The binder covered a surface of the NAD/NADP transhydrogenase alpha subunit made up of a strand, an adjacent helix and the loop leading into that helix. A phenylalanine in the loop marked one end of this surface and a tyrosine on the helix marked the other, with serines and an aspartate between them. All structures and effects on binding described here came from computation, not experiment.

Target sequence: MPAVNFKLRWPDGQEMSGYSPSTIIYEHLCAGSSYALEDFILRAENALNAASERVKDVKGFYCSSAMDTLSALRYHARGFEGGQVQILDMQTAHAGQVNSGWSSF

Starting binder sequence: HINLRKFFSKSELKRMRRILFRIYERQMQFLTSLEAKVMDLAAENPDKKKKYEALYNFIFNQKRLLFRHYTRIDDLLAQ

Predicted starting complex, target first:
């Protein structure tokens, strides 16, 4: 089942990677787009909740990776009062292929 | 209530938070990769589903602990 690795930039310029276990996230976020902070969190919530439900329906397991991503996004969003979040990149990958830094083996 | 400002500047604490986050990010990426492989193995081996579910639950718990530890340390550095 294909997944999506994405990268974003917070309003202070800090970059963060995210993982969606489903391509449903493409229905909610576009590479190169910027979103107001609150709009981004709403889009991410909808996308990652839908991705979690799809993995449960397909695999029969509760998927924690979508919820782990959402938890990290919410935690970091607390540090901002507003601003723009930019989606730097989105790439479809094999499930579990999280390529940021995992290269050598 | 540890006062890290006695030992470190605000800029040093900000850099430490960035390093901590990169470490957390790599560890979570590894556990996510492992979780996905276990889910695939469970699907490929339905006769061993119970075994793979136990391994999945172990990884799930490790991810929860990792996030908890990360946020606790990050909150301390955010003084």
């Amino acid at each position: 089942m294909p997944a999506v690795n994405f990268k974003l930039r917070w309003p202070d310029g800090q970059e963060m990677s995210g993982y969606s276990p489903s391509t449903i996230i493409y229905e909610h976020l576009c590479a190169g787009s910027s979103y107001a902070l609150e709009d981004f969190i709403l889009r991410a919530e909808n996308a990652l909740n839908a991705a979690s439900e799809r993995v449960k329906d397909v695999k029969g397991f509760y998927c924690s990776s979508a919820m782990d991503t959402l938890s990290a996004l919410r935690y970091h969003a607390r540090g901002f009062e507003g601003g723009q979040v930019q989606i730097l990149d989105m790439q479809t990958a094999h499930a579990g292929q999280v390529n940021s830094g995992w290269s050598s083996f | 209530h540890i006062n890290l400002r006695k030992f470190f500047s605000k800029s040093e604490l900000k850099r430490m938070r960035r390093i901590l986050f990169r470490i957390y990010e790599r560890q979570m990426q590894f556990l996510t990769s492992l979780e996905a492989k276990v889910m695939d193995l469970a699907a490929e081996n339905p006769d061993k589903k119970k075994k793979y579910e136990a391994l999945y639950n172990f990884i799930f718990n490790q991810k929860r602990l990792l996030f908890r530890h990360y946020t606790r340390i990050d909150d301390l550095l955010a003084q």

The 79-residue minibinder met the target with two helices. Its first helix ran from the target's strand residues M16 and S17 to the loop at F61, and its second returned along the target helix, past S64 and D68, to Y75 and H76. Below, mutated residues always belong to the binder, and the partners they touch belong to the target.

The first round introduced E53K and Y56L in the second helix, where E53 lay against target F61 and Y56 hydrogen-bonded to the backbone of Y62. The variant was predicted to gain affinity and became the best design so far. Both new side chains rested on F61, while binder E35 gained contact with target C63 and a hydrogen bond to the backbone of S64. Leucine and the aliphatic stem of lysine plausibly suited the phenyl ring, although their contributions were not separated.

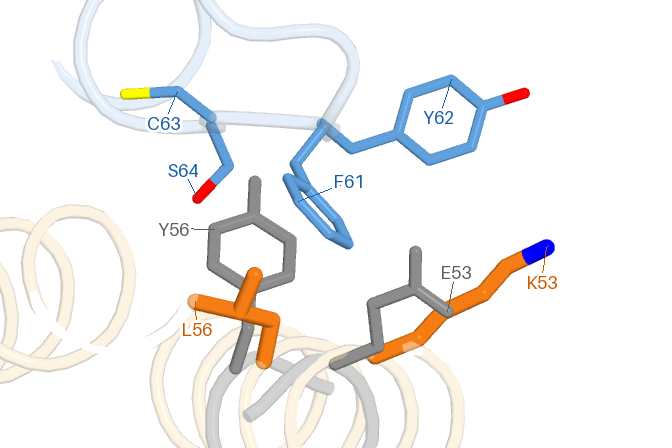
Y56L and E53K beside target F61, Y62, C63 and S64, with old side chains in gray, new ones in orange and target residues in blue. Throughout, dashed lines are the polar contacts of just the one model drawn; the discussion ignores those that don't recur across predictions.

Building on that design, the next round combined E35Q, at the glutamate touching target C63 and S64, with Y70Q, at a tyrosine that leaned on Y75 and hydrogen-bonded to H76. Modelled binding moved sharply downward, and the variant could not be placed reliably on the target. Loss of the carboxylate, the aromatic ring or both may have been responsible.

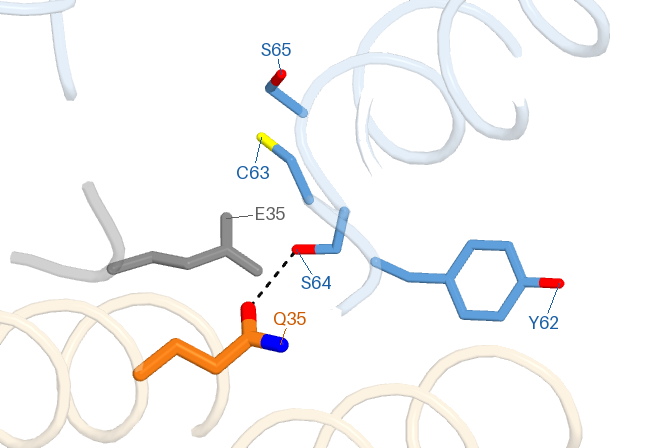
E35Q near target Y62, C63, S64 and S65.

S33N and K49R altered a first-helix serine bonded to the backbone of target G96 and a second-helix lysine lying against F61. Predicted affinity was essentially maintained, and the pair was not retained. N33 hydrogen-bonded to the backbones of G96 and V98, and R49 added a bond to the backbone of G60 while staying on F61. These extra bonds may merely have replaced bonds to water.

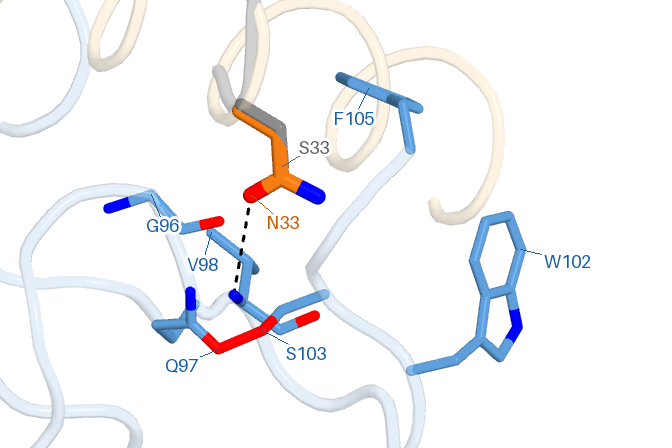
S33N with target G96, Q97, V98 and W102.

D40N, F67L and D74L came next. Binder D40 had grazed target K59, F67 had rested on S71 and Y75, and D74 had touched and hydrogen-bonded to Y75. The variant was expected to lose much of its affinity, and no dependable complex emerged. Disturbing two partners of Y75 at once was a plausible cause.

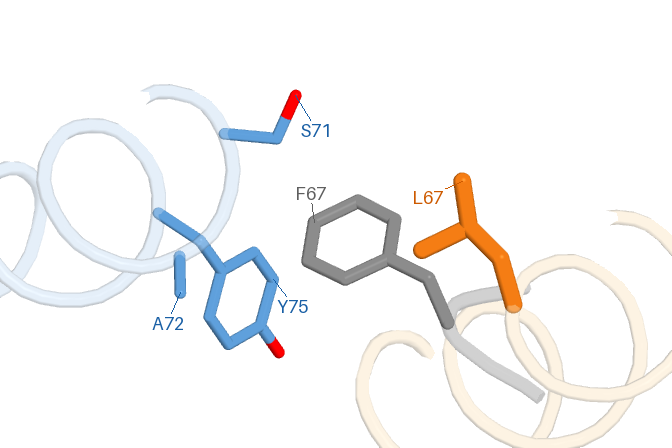
F67L opposite target S71, A72 and Y75.

A42M enlarged a first-helix alanine against target F61, while D74E and D75K replaced two aspartates hydrogen-bonded to Y75. In the model, binding fell far below that of the best design so far. The binder sat differently, with M42 still on F61, E74 only brushing R78 and K75 lacking a stable partner. The short aspartates may have offered a geometry for bonding to the tyrosine that longer side chains could not.

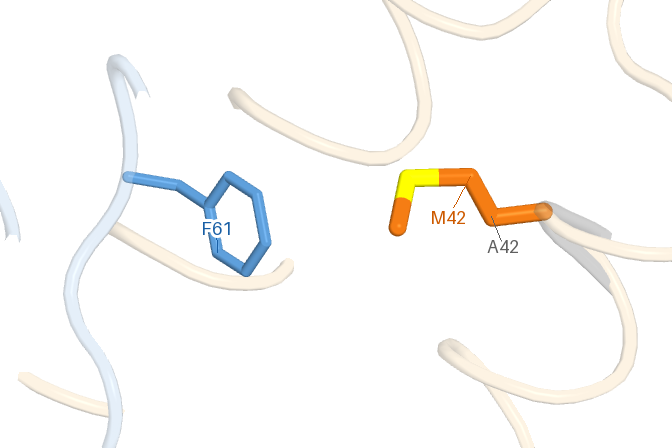
A42M beside target F61, with the two binders superposed.

K53L was then paired with F67L, changing a lysine on target F61 and the phenylalanine on S71 and Y75. Computed affinity decreased greatly. L53 still met F61, but L67 reached only S71, and binder M28 lost contact with target D68. The missing contact with Y75 suggested that leucine was a poor substitute for an aromatic ring, though K53L could also have contributed.

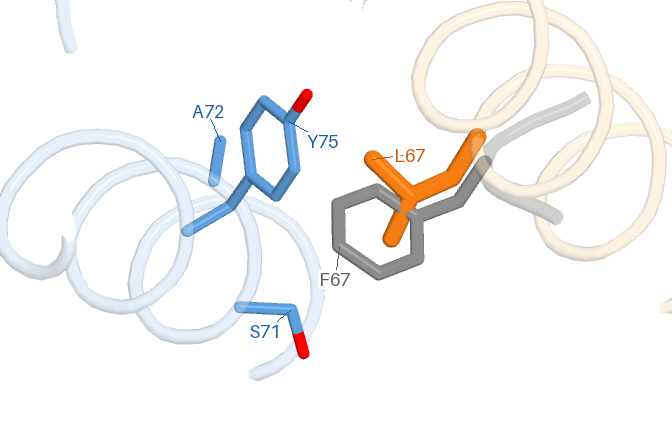
F67L with target S71, A72 and Y75.

T32K, E35W and K63N changed the middle of the interface. Binder T32 had touched target Y19, E35 had engaged C63 and S64, and K63 had formed a hydrogen bond to S64 and a salt bridge with D68. A large loss of affinity was predicted, with no trustworthy bound arrangement. Tryptophan may have crowded this polar site, and asparagine could not have supplied the salt bridge.

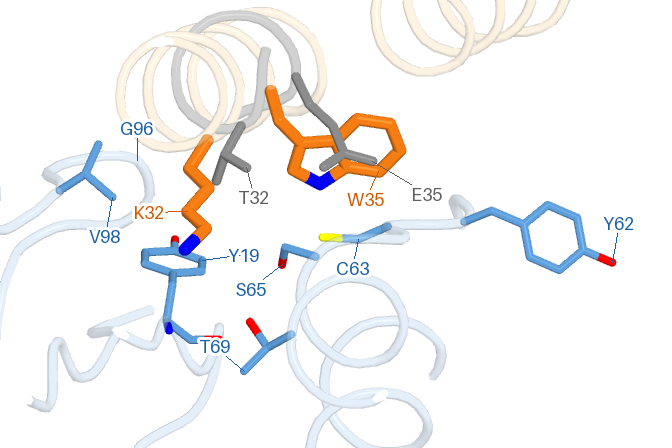
E35W and T32K overlaid on the earlier complex, near target Y19, Y62, C63 and S65.

Y24H and Y70S replaced two binder tyrosines, the first skimming target A72 and the second engaging Y75 and H76. Binding, as modelled, moved steeply downward. In an altered orientation, H24 lightly touched S71 and S70 made no lasting contact. Serine was probably too short to fill the tyrosine's place; as with Y70Q, the ring was lost, but another mutation again confounded the comparison.

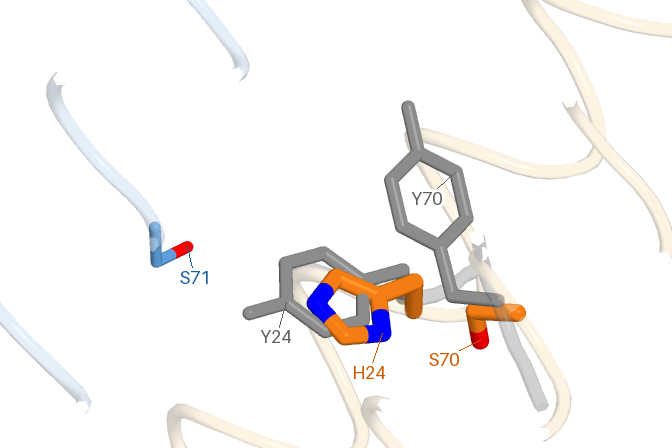
Y70S and Y24H with target S71, the two binders superposed.

M28K and K63H changed two residues that met target D68, one from each binder helix. Predicted affinity decreased. The binder shifted, leaving K28 against D68 without a salt bridge and H63 against M67. Histidine, shorter than lysine and mostly uncharged, apparently could not preserve the links to S64 and D68.

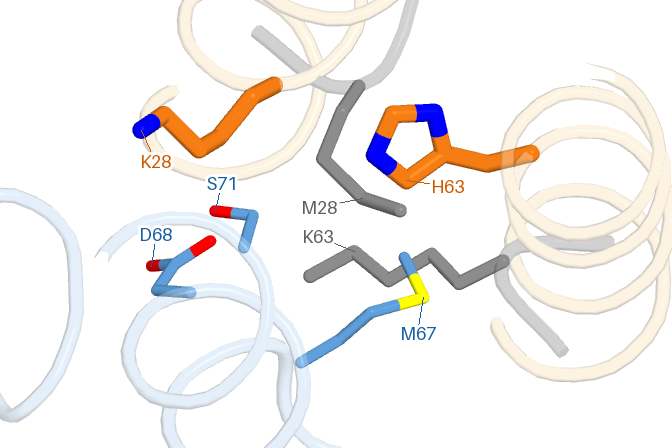
K63H and M28K near target M67, D68 and S71, the two binders superposed.

M28A, E35I and D74T affected the contacts with target D68, with C63 and S64, and with Y75, respectively. The variant was predicted to bind far more weakly, and its position remained uncertain. Isoleucine's side chain could not have accepted the backbone hydrogen bond that glutamate made, one of several possible causes.

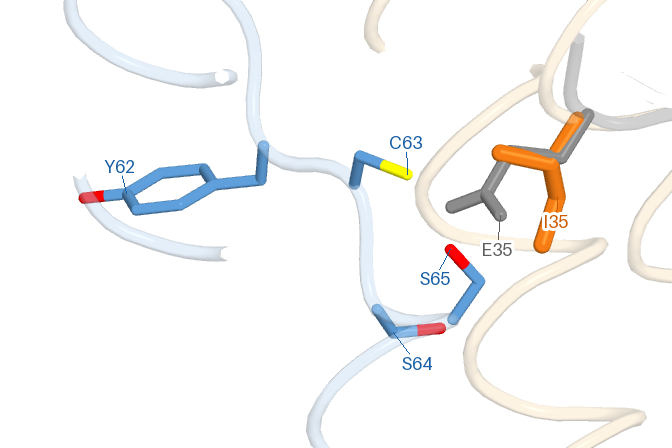
E35I overlaid on the earlier complex beside target Y62, C63, S64 and S65.

E25R reversed the charge of a residue bonded to the backbone of target S17, and F67H changed the ring lying on S71 and Y75. Computed binding dropped markedly, with no well-defined complex. Arginine may have broken the link to the strand, or histidine may have been too small and polar for the patch beside Y75.

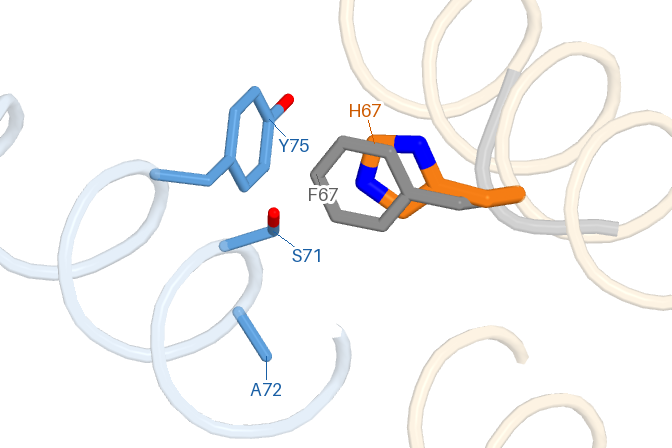
F67H overlaid on the earlier complex beside target S71, A72 and Y75.

F21L, T32N and M39I all lay in the first helix, where F21 touched target M16 and H76, T32 touched Y19, and M39 touched K59, F61 and C63. Predicted affinity increased, and this variant became the best design so far. L21 and I39 kept their predecessors' partners, and N32 added S65. Binder E25 and D75 gained contacts with target S17 and Y75, respectively, while binder M28, Q29 and S33 lost theirs with target D68, V98 and G96. Branched aliphatic side chains may have fitted better, or asparagine's reach may have helped, but no mutation was tested alone.

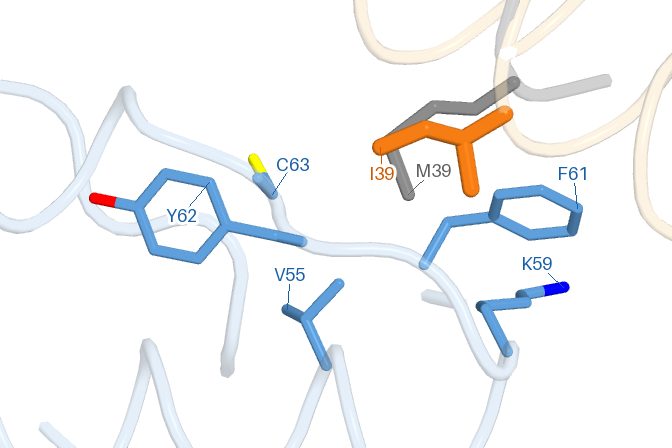
M39I among target V55, K59, F61, Y62 and C63.

On this new background, N32D, K63D and D74E altered the residues contacting target Y19 and S65, S64 and D68, and Y75, respectively. The variant was expected to suffer a large loss of affinity and could not be positioned with confidence. Two new carboxylates near target D68, one replacing its salt-bridge partner, probably caused repulsion.

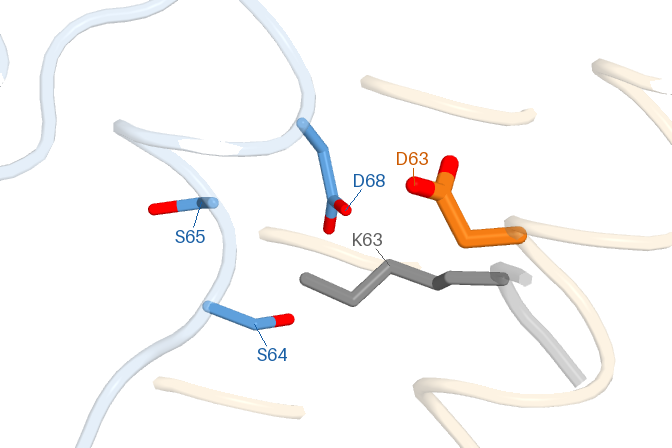
K63D overlaid on the earlier complex near target S64, S65 and D68.

F30L changed a first-helix residue with no persistent partner, and K49H changed a lysine against target F61. Modelled binding moved neither up nor down appreciably, and neither mutation was kept. L30 remained unengaged and H49 stayed on F61, although binder K53 lost that contact and binder R26, M28 and S33 gained others. Position 49 appeared able to present several kinds of side chain to the ring.

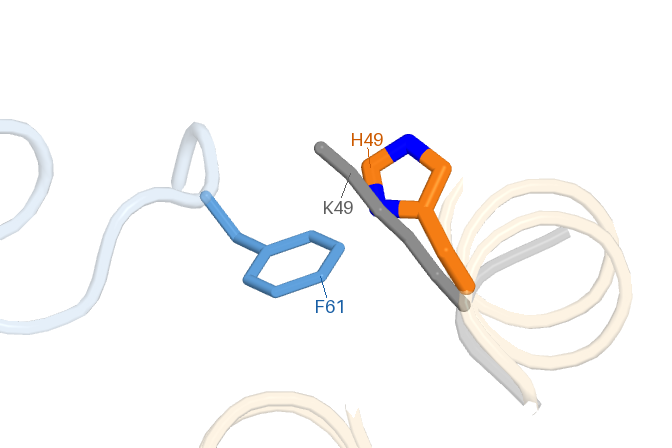
K49H beside target F61.

N32R and F67W enlarged the residues facing target Y19 and S65 and target S71, A72 and Y75, respectively. Computed affinity was roughly maintained, so the best design so far stood. Both kept their partners, and R32 added a salt bridge to D68 and a hydrogen bond to T69. Binder E35 also gained contacts, but binder T71 and D75 lost backbone hydrogen bonds with target Y75, so gains and losses may have cancelled. Tryptophan seemed to supply the broad aromatic face that leucine and histidine lacked.

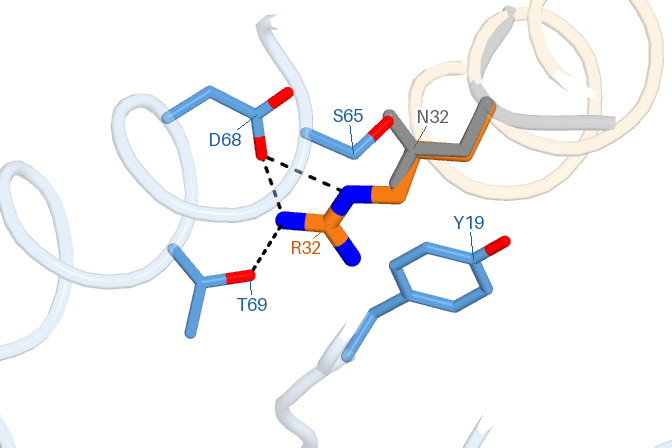
N32R with target Y19, S65, D68 and T69.

R18Q and F30M lay at the periphery, where R18 grazed target Q14 and F30 had no regular contact. The variant was predicted to keep about the same affinity and was set aside. Q18 and M30 were just as loosely engaged, which probably explained the indifference.

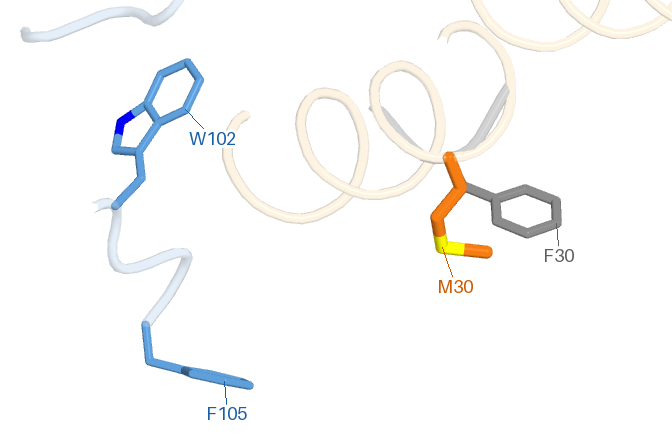
F30M near target W102 and F105.

E25D shortened the acid bonded to the backbone of target S17, and S33V replaced a serine that no longer had a steady partner. In the model, binding stayed about level, and the pair was not carried forward. D25 preserved the contacts with S17, while V33 only brushed Q97. Either acid apparently could reach the strand.

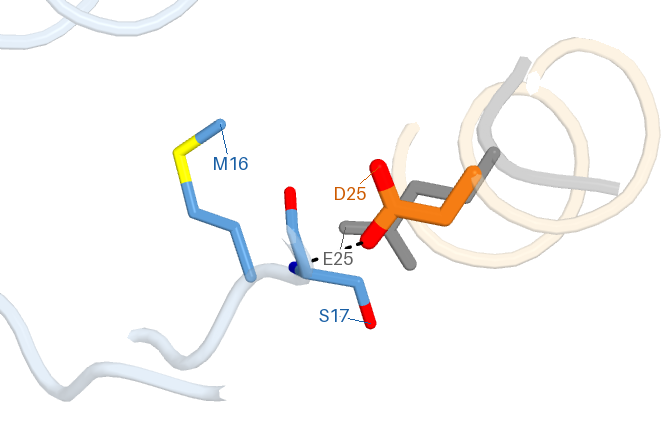
E25D beside target M16 and S17.

F30M, A42W and K63R changed the unengaged phenylalanine, the alanine on target F61 and the lysine linking S64 and D68. Predicted affinity decreased. R63 still hydrogen-bonded to S64 and touched D68 but made no salt bridge, and W42 met F61 while binder K49 and K53 lost contact with it. Since F30M had been tolerated earlier, the lost salt bridge or crowding by tryptophan was the likelier cause.

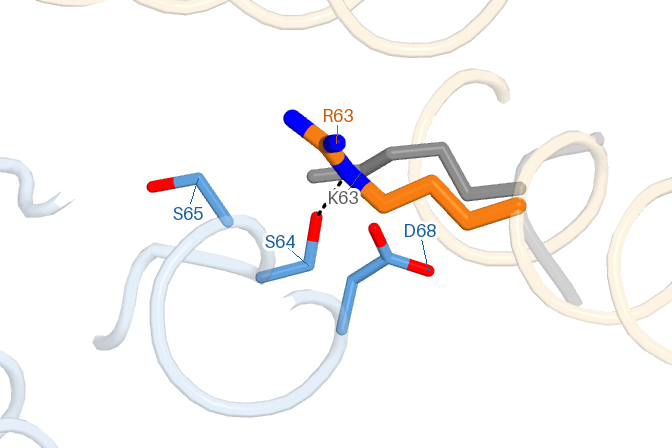
K63R with target S64, S65 and D68.

R18W, L34E and K63L replaced the arginine skimming target Q14, a leucine without a stable partner and the lysine bound to S64 and D68. The variant was predicted to lose affinity heavily, and no reliable complex was obtained. Leucine at position 63 could have made neither of lysine's polar bonds, although the other mutations may have added to the loss.

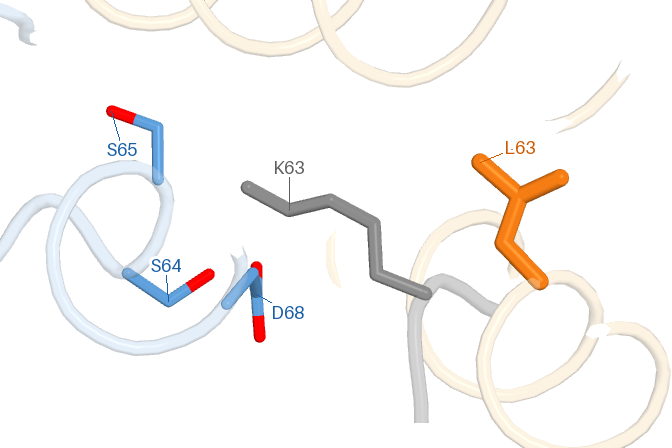
K63L overlaid on the earlier complex near target S64, S65 and D68.

The best design overall carried E53K and Y56L together with F21L, T32N and M39I. It was predicted to bind far better than the starting design, and its interface was modelled with confidence.

Final binder sequence: HINLRKFFSKSELKRMRRILLRIYERQMQFLNSLEAKVIDLAAENPDKKKKYKALLNFIFNQKRLLFRHYTRIDDLLAQ

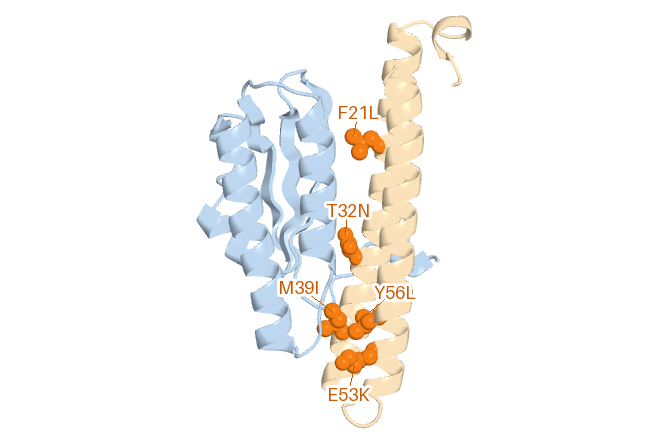
The final complex, with the target in pale blue, the binder in pale orange and the side chains that differ from the start as orange spheres.

Taken together, the predictions favored a binder that enclosed both aromatic ends of the site and matched its polar middle, although mutations always came in groups and individual roles remained inferences. Around target F61, they favored compact nonpolar side chains at binder I39, A42 and L56, supported by the stems of K49 and K53. Around target Y75 and H76, they favored phenylalanine or tryptophan at binder position 67, tyrosine at 70 and short hydrogen-bonding aspartates at 74 and 75. Along the strand, leucine at binder position 21 and either acid at 25 served, while substitutions at 18, 30, 33 and 49 could be tolerated without predicted benefit.

In the middle, the predictions favored binder E35 for bonding to target S64, binder K63 for bridging to target D68, and asparagine or arginine at binder position 32. Every variant that replaced E35 or K63 had lower predicted affinity, even with the closely related glutamine or arginine. The changes to avoid were therefore loss of either charge, new acids near target D68, smaller side chains at binder positions 67 and 70, replacement of the aspartates facing target Y75, and bulk at binder position 42.